Changes to a minibinder against a Trichomonas vaginalis protein

The target is a DUF4116 domain-containing protein from Trichomonas vaginalis.

Target sequence: MSSICELAEKDLDVNYNDVKINLFQAFNFLAWANKELVAPRANTLVNLAMEMIKNEEINETTKFDPAVLWASLIELYELSPSMEELEAVINVLPGCAHDYQLKYSAHFASFLMQKYPNAIQGEPIVRFATTIIGSDDALFEYIDPNDIVLLAQAINSADPELVKTIANNNESQLQYIKEHMEIIANFQQ

Starting binder: RRRRRLRFVMIELAQLILDFDSDDEEELRKAMKKVLKGYGLDDVDFDEFFSVFMSFVRALRRR

Backbone model:
Amino acid sequence: MSSICELAEKDLDVNYNDVKINLFQAFNFLAWANKELVAPRANTLVNLAMEMIKNEEINETTKFDPAVLWASLIELYELSPSMEELEAVINVLPGCAHDYQLKYSAHFASFLMQKYPNAIQGEPIVRFATTIIGSDDALFEYIDPNDIVLLAQAINSADPELVKTIANNNESQLQYIKEHMEIIANFQQ
Amino acid sequence: RRRRRLRFVMIELAQLILDFDSDDEEELRKAMKKVLKGYGLDDVDFDEFFSVFMSFVRALRRR
């Protein structure tokens, strides 16, 4: 659908964001596949991704790929994001909690929570975590168990009874959390 | 076929952007067109896409 050939066959005045999305996906691939190639440009790529994340005229679902790249670069190159950047990412996280992208958004959320606990907190992260924990069992299997536990901890810290309420409709997910993390065990008692 | 090639094309174009260190924008345009031709995509009107690619190049060259 969004191939470079298909974009050239369309009215390009309408959809330059599709070209940028594809470039962000390519840069993300290159960063993980060839860390040394991307390293000299990492800070600039972070800024380019953040420009798109902050753009209020861009649809939330369009911000997924720049958000993934941003988080990947922070993680890979141990960069130090500003408080403003962390706040911008928190605000787009709920829009990244969709079907086929859950494993990536769950991972970068848990990474940011672990690394920047004072900034990555509050209602937006709890709402995001609630969506992930309540996801379909088939999609749940694609998410890293450690990411699930960290997200469950965020919910448990905000409201210890909320994890029980969410898990009542997803008993297998609750049992899975219990089996993999001792930290969550106290809300099962 | 064109969908299967998109990922590889975009990775190669992104690599060209990362490696480009000349002041001659036409050199980059020719290199990118060569990549597209190698994937059988040389019938694409590249000029409007090129402005997006050059915005990344200019941003990456600032220190």
């Amino acid at each position: 659908m969004s191939s470079i050939c298909e974009l050239a066959e369309k009215d390009l005045d309408v959809n330059y964001n599709d070209v940028k999305i594809n470039l962000f996906q390519a840069f993300n691939f290159l960063a993980w596949a060839n860390k040394e190639l991307v390293a000299p440009r990492a800070n600039t790529l972070v800024n380019l991704a953040m420009e798109m994340i902050k753009n209020e005229e861009i649809n939330e679902t369009t911000k997924f790929d720049p958000a993934v790249l941003w988080a990947s670069l922070i993680e890979l190159y141990e960069l130090s994001p500003s408080m403003e950047e962390l706040e911008a990412v928190i605000n787009v996280l709920p829009g990244c909690a969709h079907d086929y992208q859950l494993k990536y958004s769950a991972h970068f959320a848990s990474f940011l929570m672990q690394k920047y606990p004072n900034a990555i907190q509050g209602e937006p992260i709890v709402r995001f975590a609630t969506t992930i924990i309540g996801s379909d069992d088939a999609l749940f299997e694609y998410i890293d168990p450690n990411d699930i536990v960290l997200l469950a901890q965020a919910i448990n810290s905000a409201d210890p009874e909320l994890v029980k309420t969410i898990a009542n409709n997803n008993e297998s997910q609750l049992q899975y959390i219990k089996e993999h993390m001792e930290i969550i065990a106290n809300f099962q008692q | 076929r064109r969908r299967r090639r998109l990922r590889f094309v975009m990775i190669e174009l992104a690599q060209l952007i990362l490696d480009f260190d000349s002041d001659d924008e036409e050199e980059l345009r020719k290199a990118m067109k060569k990549v597209l031709k190698g994937y059988g995509l040389d019938d694409v009107d590249f000029d409007e896409f090129f402005s997006v690619f050059m915005s990344f190049v200019r941003a990456l060259r600032r220190r």

All structures and binding outcomes here are computed predictions, not measurements.

Mutant 1. Do Ile11→Val, Phe49→Leu and Arg63→Gln in the binder impair binding? Prediction: No, binding is about the same, and the starting design remains the incumbent, the best so far and the basis of the next mutant. Val11 still meets the target's Ala26, Phe29 and Leu30. Leu49 keeps target Val19 but loses Ala8 and Leu12, while Gln63 gains a hydrogen bond to target Thr44. The pose shifts, and gains may offset losses.

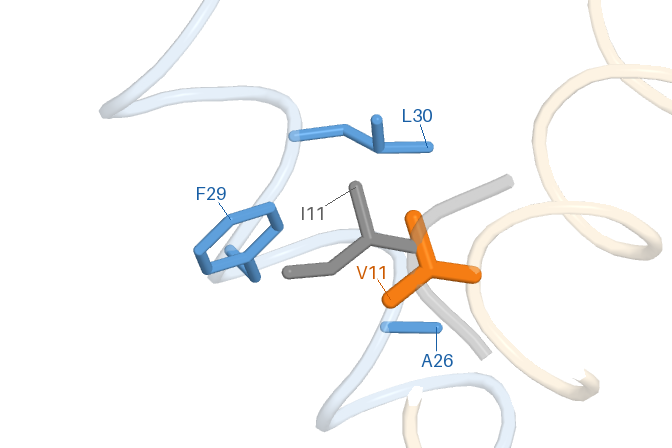
Ile11→Val, with the old side chain gray, the new one orange, and target Ala26, Phe29 and Leu30 blue. In every panel, a dashed line is a polar contact in that particular model; the text follows the consensus of the predictions, so the two can differ.

Mutant 2. Say the binder carries Phe49→Val and Leu60→Ser. Gain, loss, or no real change in binding? Prediction: Loss. Leu60 rests against the target's Arg41, Thr44 and Leu45, whereas small, polar serine only grazes the first two. Val49 retains just target Val19. Reduced hydrophobic packing at either position could be responsible.

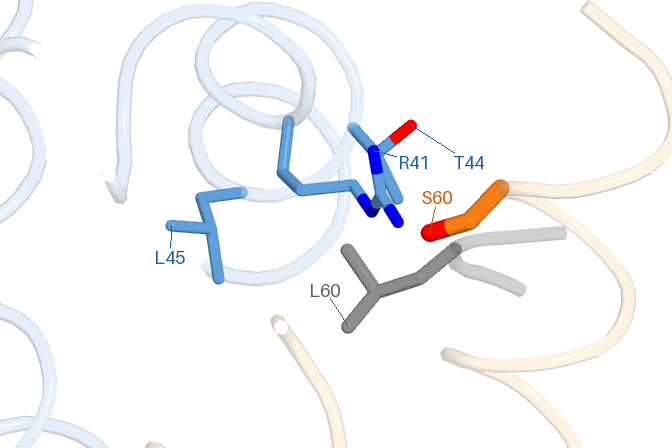
Leu60→Ser beside target Arg41, Thr44 and Leu45.

Mutant 3. Would Leu18→Phe, Ala59→Met and Leu60→Pro be a step backward for this binder? Prediction: Yes, binding worsens greatly. In the incumbent, Leu18 fits among target Phe27, Leu37 and Arg41, and Ala59 meets target Leu48. The mutant cannot be placed reliably. Proline may disrupt the binder's third helix, and the two larger side chains may crowd their sites.

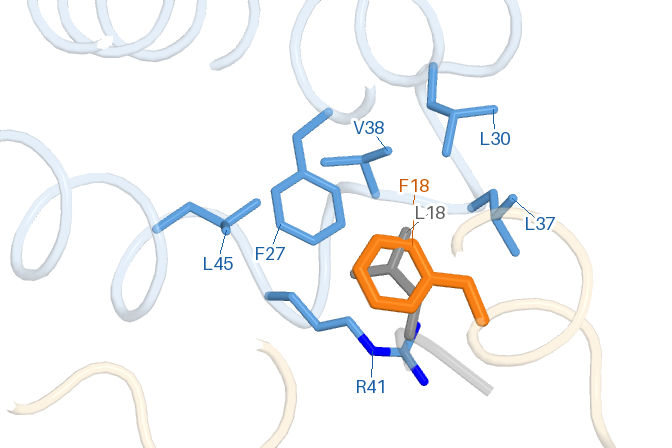
Leu18→Phe near target Phe27, Leu37 and Arg41.

Mutant 4. Is a binder with Val44→Met and Phe56→Leu expected to keep, gain or lose binding? Prediction: Likely to lose binding. The Phe56 ring spans the target's Lys20, Leu23, Phe24, Phe27 and Leu48, of which leucine reaches only Leu23. Losing that broad aromatic surface is a plausible cause, though the pose also shifts and Met44 gives up valine's contact with target Cys5.

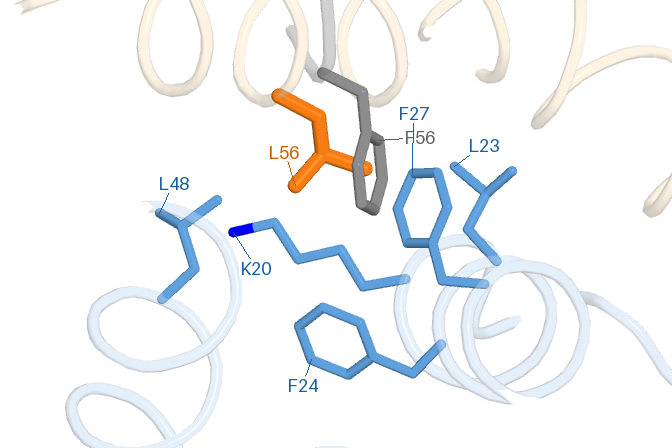
Phe56→Leu among target Lys20, Leu23, Phe24, Phe27 and Leu48.

Mutant 5. With Ala14→Arg and Glu48→Tyr, does the binder become less sticky toward the target? Prediction: Yes, far less sticky. Ala14 lies against target Phe27, while Glu48 merely brushes target Tyr16. The new contacts are uncertain, but a long, charged arginine probably fits poorly where a methyl group meets an aromatic ring.

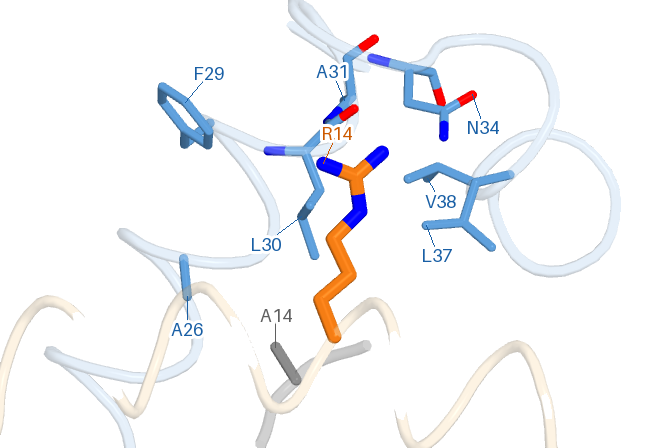
Ala14→Arg overlaid on the incumbent's pose, near target Ala26, Leu30 and Leu37.

Mutant 6. Do Arg3→Phe and Ala59→Gly in the binder impair binding? Prediction: Yes, binding is impaired. Arg3 has no lasting target partner, and the mutant's placement is unclear. Glycine removes the methyl group that meets target Leu48 and may also loosen the helix.

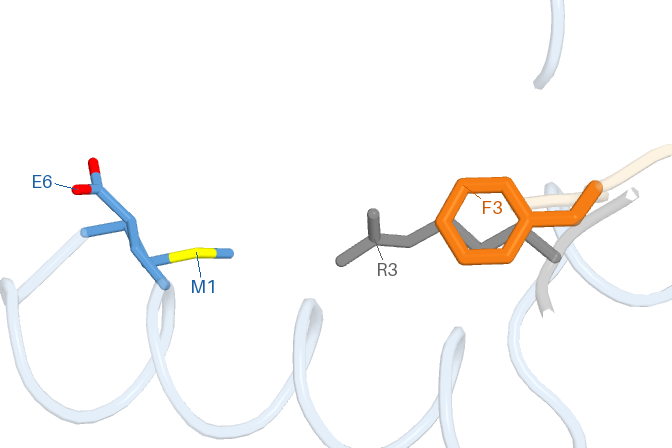
Arg3→Phe with target Met1 and Glu6.

Mutant 7. Suppose the binder takes Leu6→Lys, Met10→Ile and Leu18→Val. Gain, loss, or no real change? Prediction: A large loss. Along the incumbent's first helix, Leu6 meets target Ser3, Met10 meets target Asn22 and Leu23, and Leu18 reaches the patch around target Phe27. No dependable pose emerges. Isoleucine and valine branch close to the backbone and may lack the reach of the residues they replace.

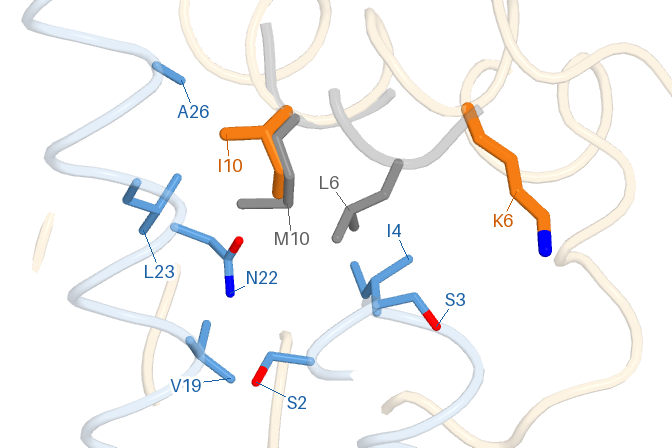
Met10→Ile and Leu6→Lys overlaid on the incumbent's pose, near target Ser3, Asn22 and Leu23.

Mutant 8. Would Leu18→Thr and Phe56→Met set this binder back? Prediction: Yes, severely. Both original side chains touch the target's Phe27, from different helices. The mutant's arrangement is unresolved, but shrinking one and removing the other's ring could weaken two hydrophobic anchors at once.

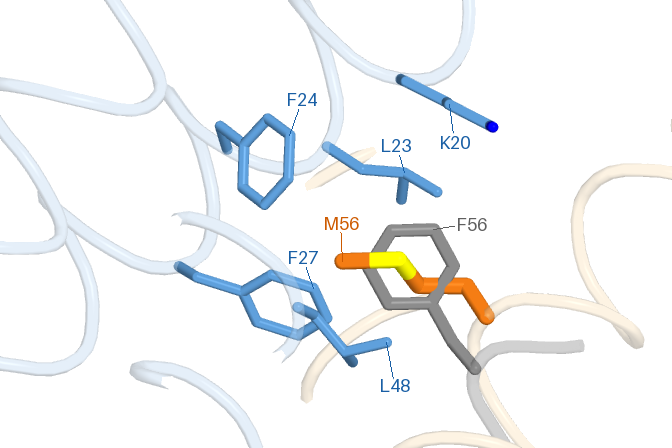
Phe56→Met overlaid on the incumbent's pose, near target Leu23, Phe24 and Phe27.

Mutant 9. Should a binder with Leu13→Lys, Asp45→Val and Ala59→Arg keep, gain or lose binding? Prediction: Likely to lose a great deal. Of the original three, only Ala59 steadily touches the target, at Leu48. Arginine may be too bulky and polar there, or Lys13 may disturb the binder's own fold. Without a reliable pose, contacts cannot decide.

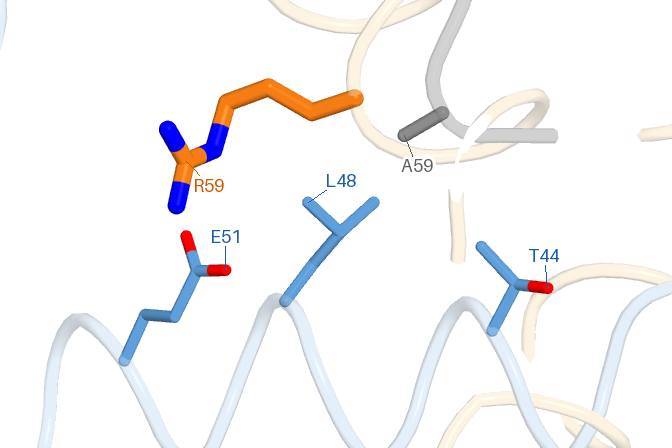
Ala59→Arg overlaid on the incumbent's pose, near target Thr44, Leu48 and Glu51.

Mutant 10. With Lys33→Arg, Phe49→Val and Val52→Ala, is the binder less sticky? Prediction: Yes, less sticky. Phe49 and Val52 both cover target Val19, and Val52 also meets target Tyr16, while Lys33 makes no regular contact. Trimming both hydrophobic residues may leave this patch poorly covered, although the new geometry is uncertain.

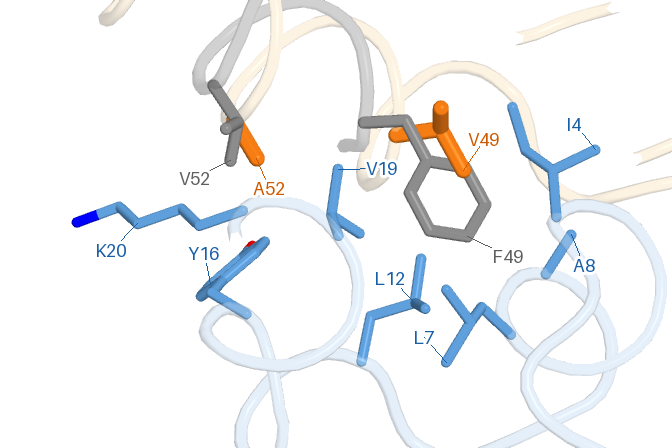
Val52→Ala and Phe49→Val overlaid on the incumbent's pose, near target Leu12, Tyr16 and Val19.

Mutant 11. Do Met10→Leu and Arg63→Trp in the binder impair binding? Prediction: Yes, greatly. Flexible Met10 lies along target Asn22 and Leu23, and terminal Arg63 has no settled partner. Branched leucine or bulky tryptophan might fit badly, but the model is too uncertain to show a cause.

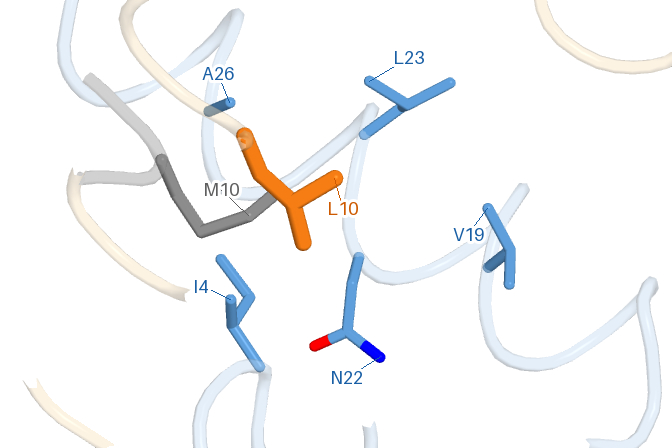
Met10→Leu near target Asn22, Leu23 and Ala26.

Mutant 12. Say the binder carries Ala14→Tyr, Asp45→Tyr and Glu48→Gln. Gain, loss, or no real change? Prediction: A large loss. Asp45 and Glu48 have little or no contact with the target, so suspicion falls on Ala14, facing target Phe27. No trustworthy pose results; as with arginine, there is probably too little room for tyrosine.

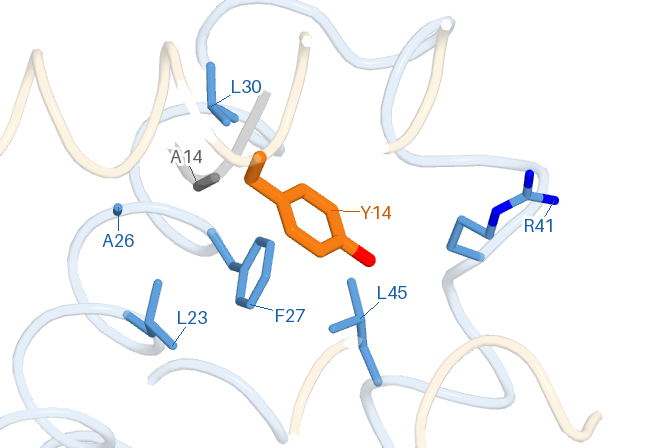
Ala14→Tyr overlaid on the incumbent's pose, near target Leu23, Phe27 and Leu30.

Mutant 13. Would Leu6→Thr and Leu41→Arg be a step backward for the binder? Prediction: No, more like standing still, so the incumbent stays. Thr6 lets go of target Ser3, and Arg41 trades leucine's packing against target Ile4 and Cys5 for glancing contact with Asp11 and Leu12. The pose shifts, and binder Val44 also leaves target Cys5. These contacts near the target's N-terminus appear dispensable.

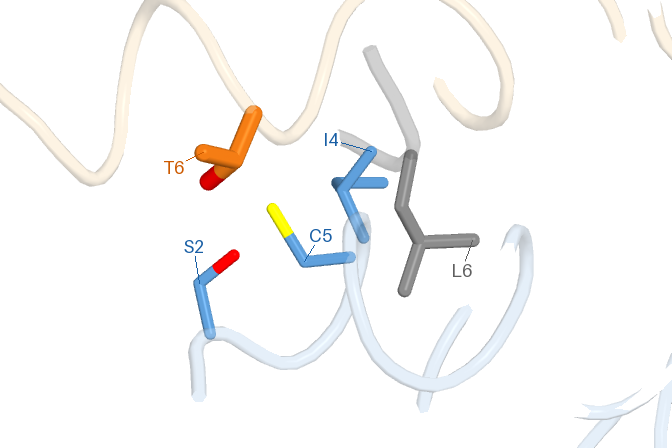
Leu6→Thr, with the old binder overlaid on the new pose, near target Ser2, Ile4 and Cys5.

Mutant 14. Is a binder with Leu60→Met and Arg63→Ala expected to keep, gain or lose binding? Prediction: Likely to gain a great deal, and this mutant becomes the incumbent. Met60 keeps leucine's contacts with target Arg41, Thr44 and Leu45 and adds Phe27. Ala63 now grazes target Thr44, and binder Ile17 picks up target Leu23. Methionine's longer, flexible chain may fit better, and removing Arg63 may ease repulsion from target Arg41, but neither change is tested alone.

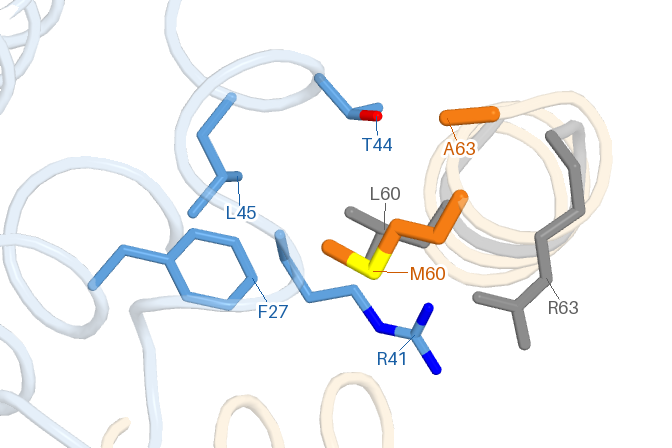
Leu60→Met and Arg63→Ala with target Phe27, Arg41, Thr44 and Leu45.

Mutant 15. With Arg3→Lys, Ile17→Leu and Leu18→Phe, does the new incumbent become less sticky? Prediction: Yes, far less sticky. Ile17 meets target Leu23 and Phe27, and Leu18 meets target Phe27, Leu37 and Arg41. Their replacements cannot be located with confidence. Both remain hydrophobic, so shape may matter here, consistent with the earlier mutant carrying Phe18.

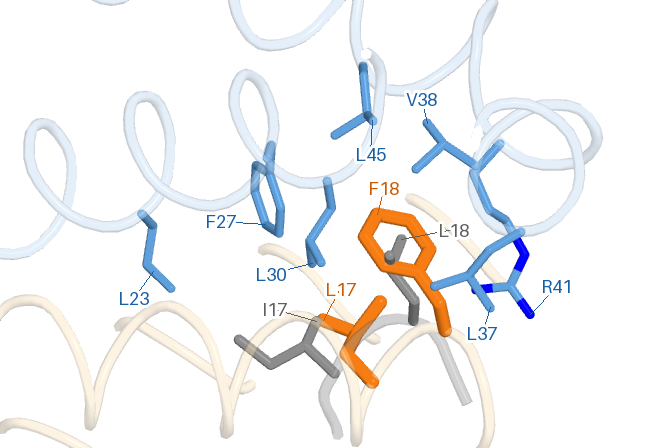
Leu18→Phe and Ile17→Leu near target Leu23, Phe27, Leu37 and Arg41.

Mutant 16. Do Arg2→Lys, Ile11→Leu and Met60→Glu in the binder impair binding? Prediction: Yes, severely. Arg2 has no stable partner, while Ile11 rests on target Ala26, Phe29 and Leu30, a fit leucine could alter. The new pose is unreliable, but putting glutamate's charge where Met60 meets target Phe27 and Leu45 is probably costly, even with target Arg41 nearby.

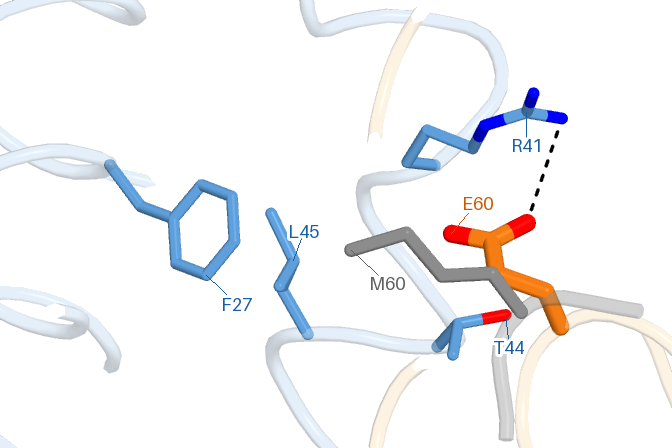
Met60→Glu with target Phe27, Arg41, Thr44 and Leu45.

Mutant 17. Suppose the binder takes Phe49→Val and Phe56→Gln. Gain, loss, or no real change? Prediction: A large loss. In the incumbent, Phe49 covers target Leu12 and Val19, and Phe56 fills the site around target Leu23, Phe24 and Phe27. The mutant finds no clear placement. Polar glutamine likely suits that oily site poorly, and valine removes further packing surface.

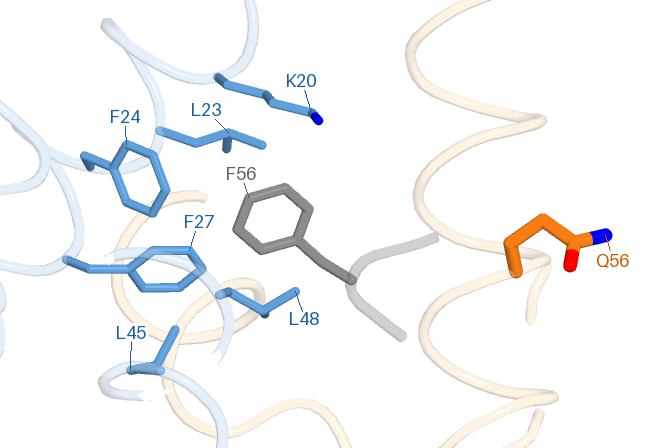
Phe56→Gln overlaid on the incumbent's pose, near target Leu23, Phe24 and Phe27.

Mutant 18. Would Gln15→Thr, Asp21→Glu and Asp45→Ser be a step backward for this binder? Prediction: No, a step forward, and all three changes are kept. Gln15 leans on target Leu37, whereas Thr15 only skims it and Leu30. Unlike the shorter aspartate, Glu21 just reaches target Arg41, while binder position 45 still has no steady contact. Binder Leu18 gains a backbone hydrogen bond to that same arginine. This bond and charge attraction may explain the gain, though no single change can be credited.

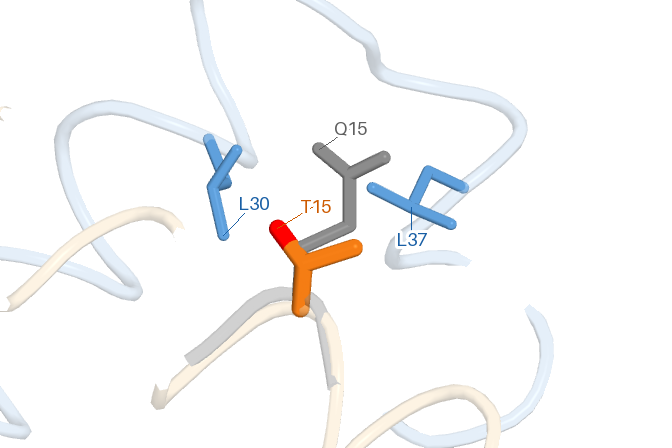
Gln15→Thr beside target Leu30 and Leu37.

The best design overall is mutant 18, which carries Gln15→Thr, Asp21→Glu, Asp45→Ser, Leu60→Met and Arg63→Ala. It is predicted to bind far better than the start, with a confidently modeled interface.

Final binder: RRRRRLRFVMIELATLILDFESDDEEELRKAMKKVLKGYGLDDVSFDEFFSVFMSFVRAMRRA

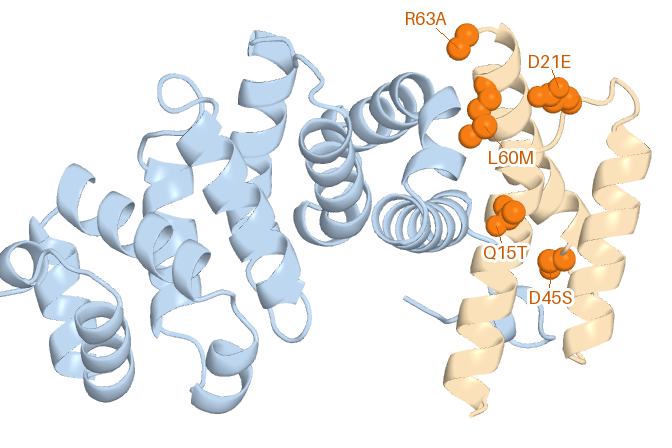
The final complex, with the target pale blue, the binder pale orange and side chains that differ from the start as orange spheres.

The predictions favor a closely fitted hydrophobic face over the target's helical surface around Leu23 and Phe27. The binder's first helix supplies flexible Met10, branched Ile11, small Ala14, and aliphatic Ile17 and Leu18. On its third helix, hydrophobic Phe49, Val52 and Phe53 cover target Val19, aromatic Phe56 fills a broad site, and small Ala59 meets target Leu48. Met60, favored alongside Ala63, lies against target Arg41, Thr44 and Leu45, though its contact with target Phe27 does not persist in the final model. Thr15, Glu21 and Ser45 are favored as a group.

Because every mutant combines changes, the cautions are inferences. The predictions argue against bulk at binder positions 14 and 59, glycine at 59, replacing Met10, Leu18 or Phe56, shrinking Phe49 to valine, and serine, glutamate or proline at 60. Binder positions 6 and 41 appear more forgiving.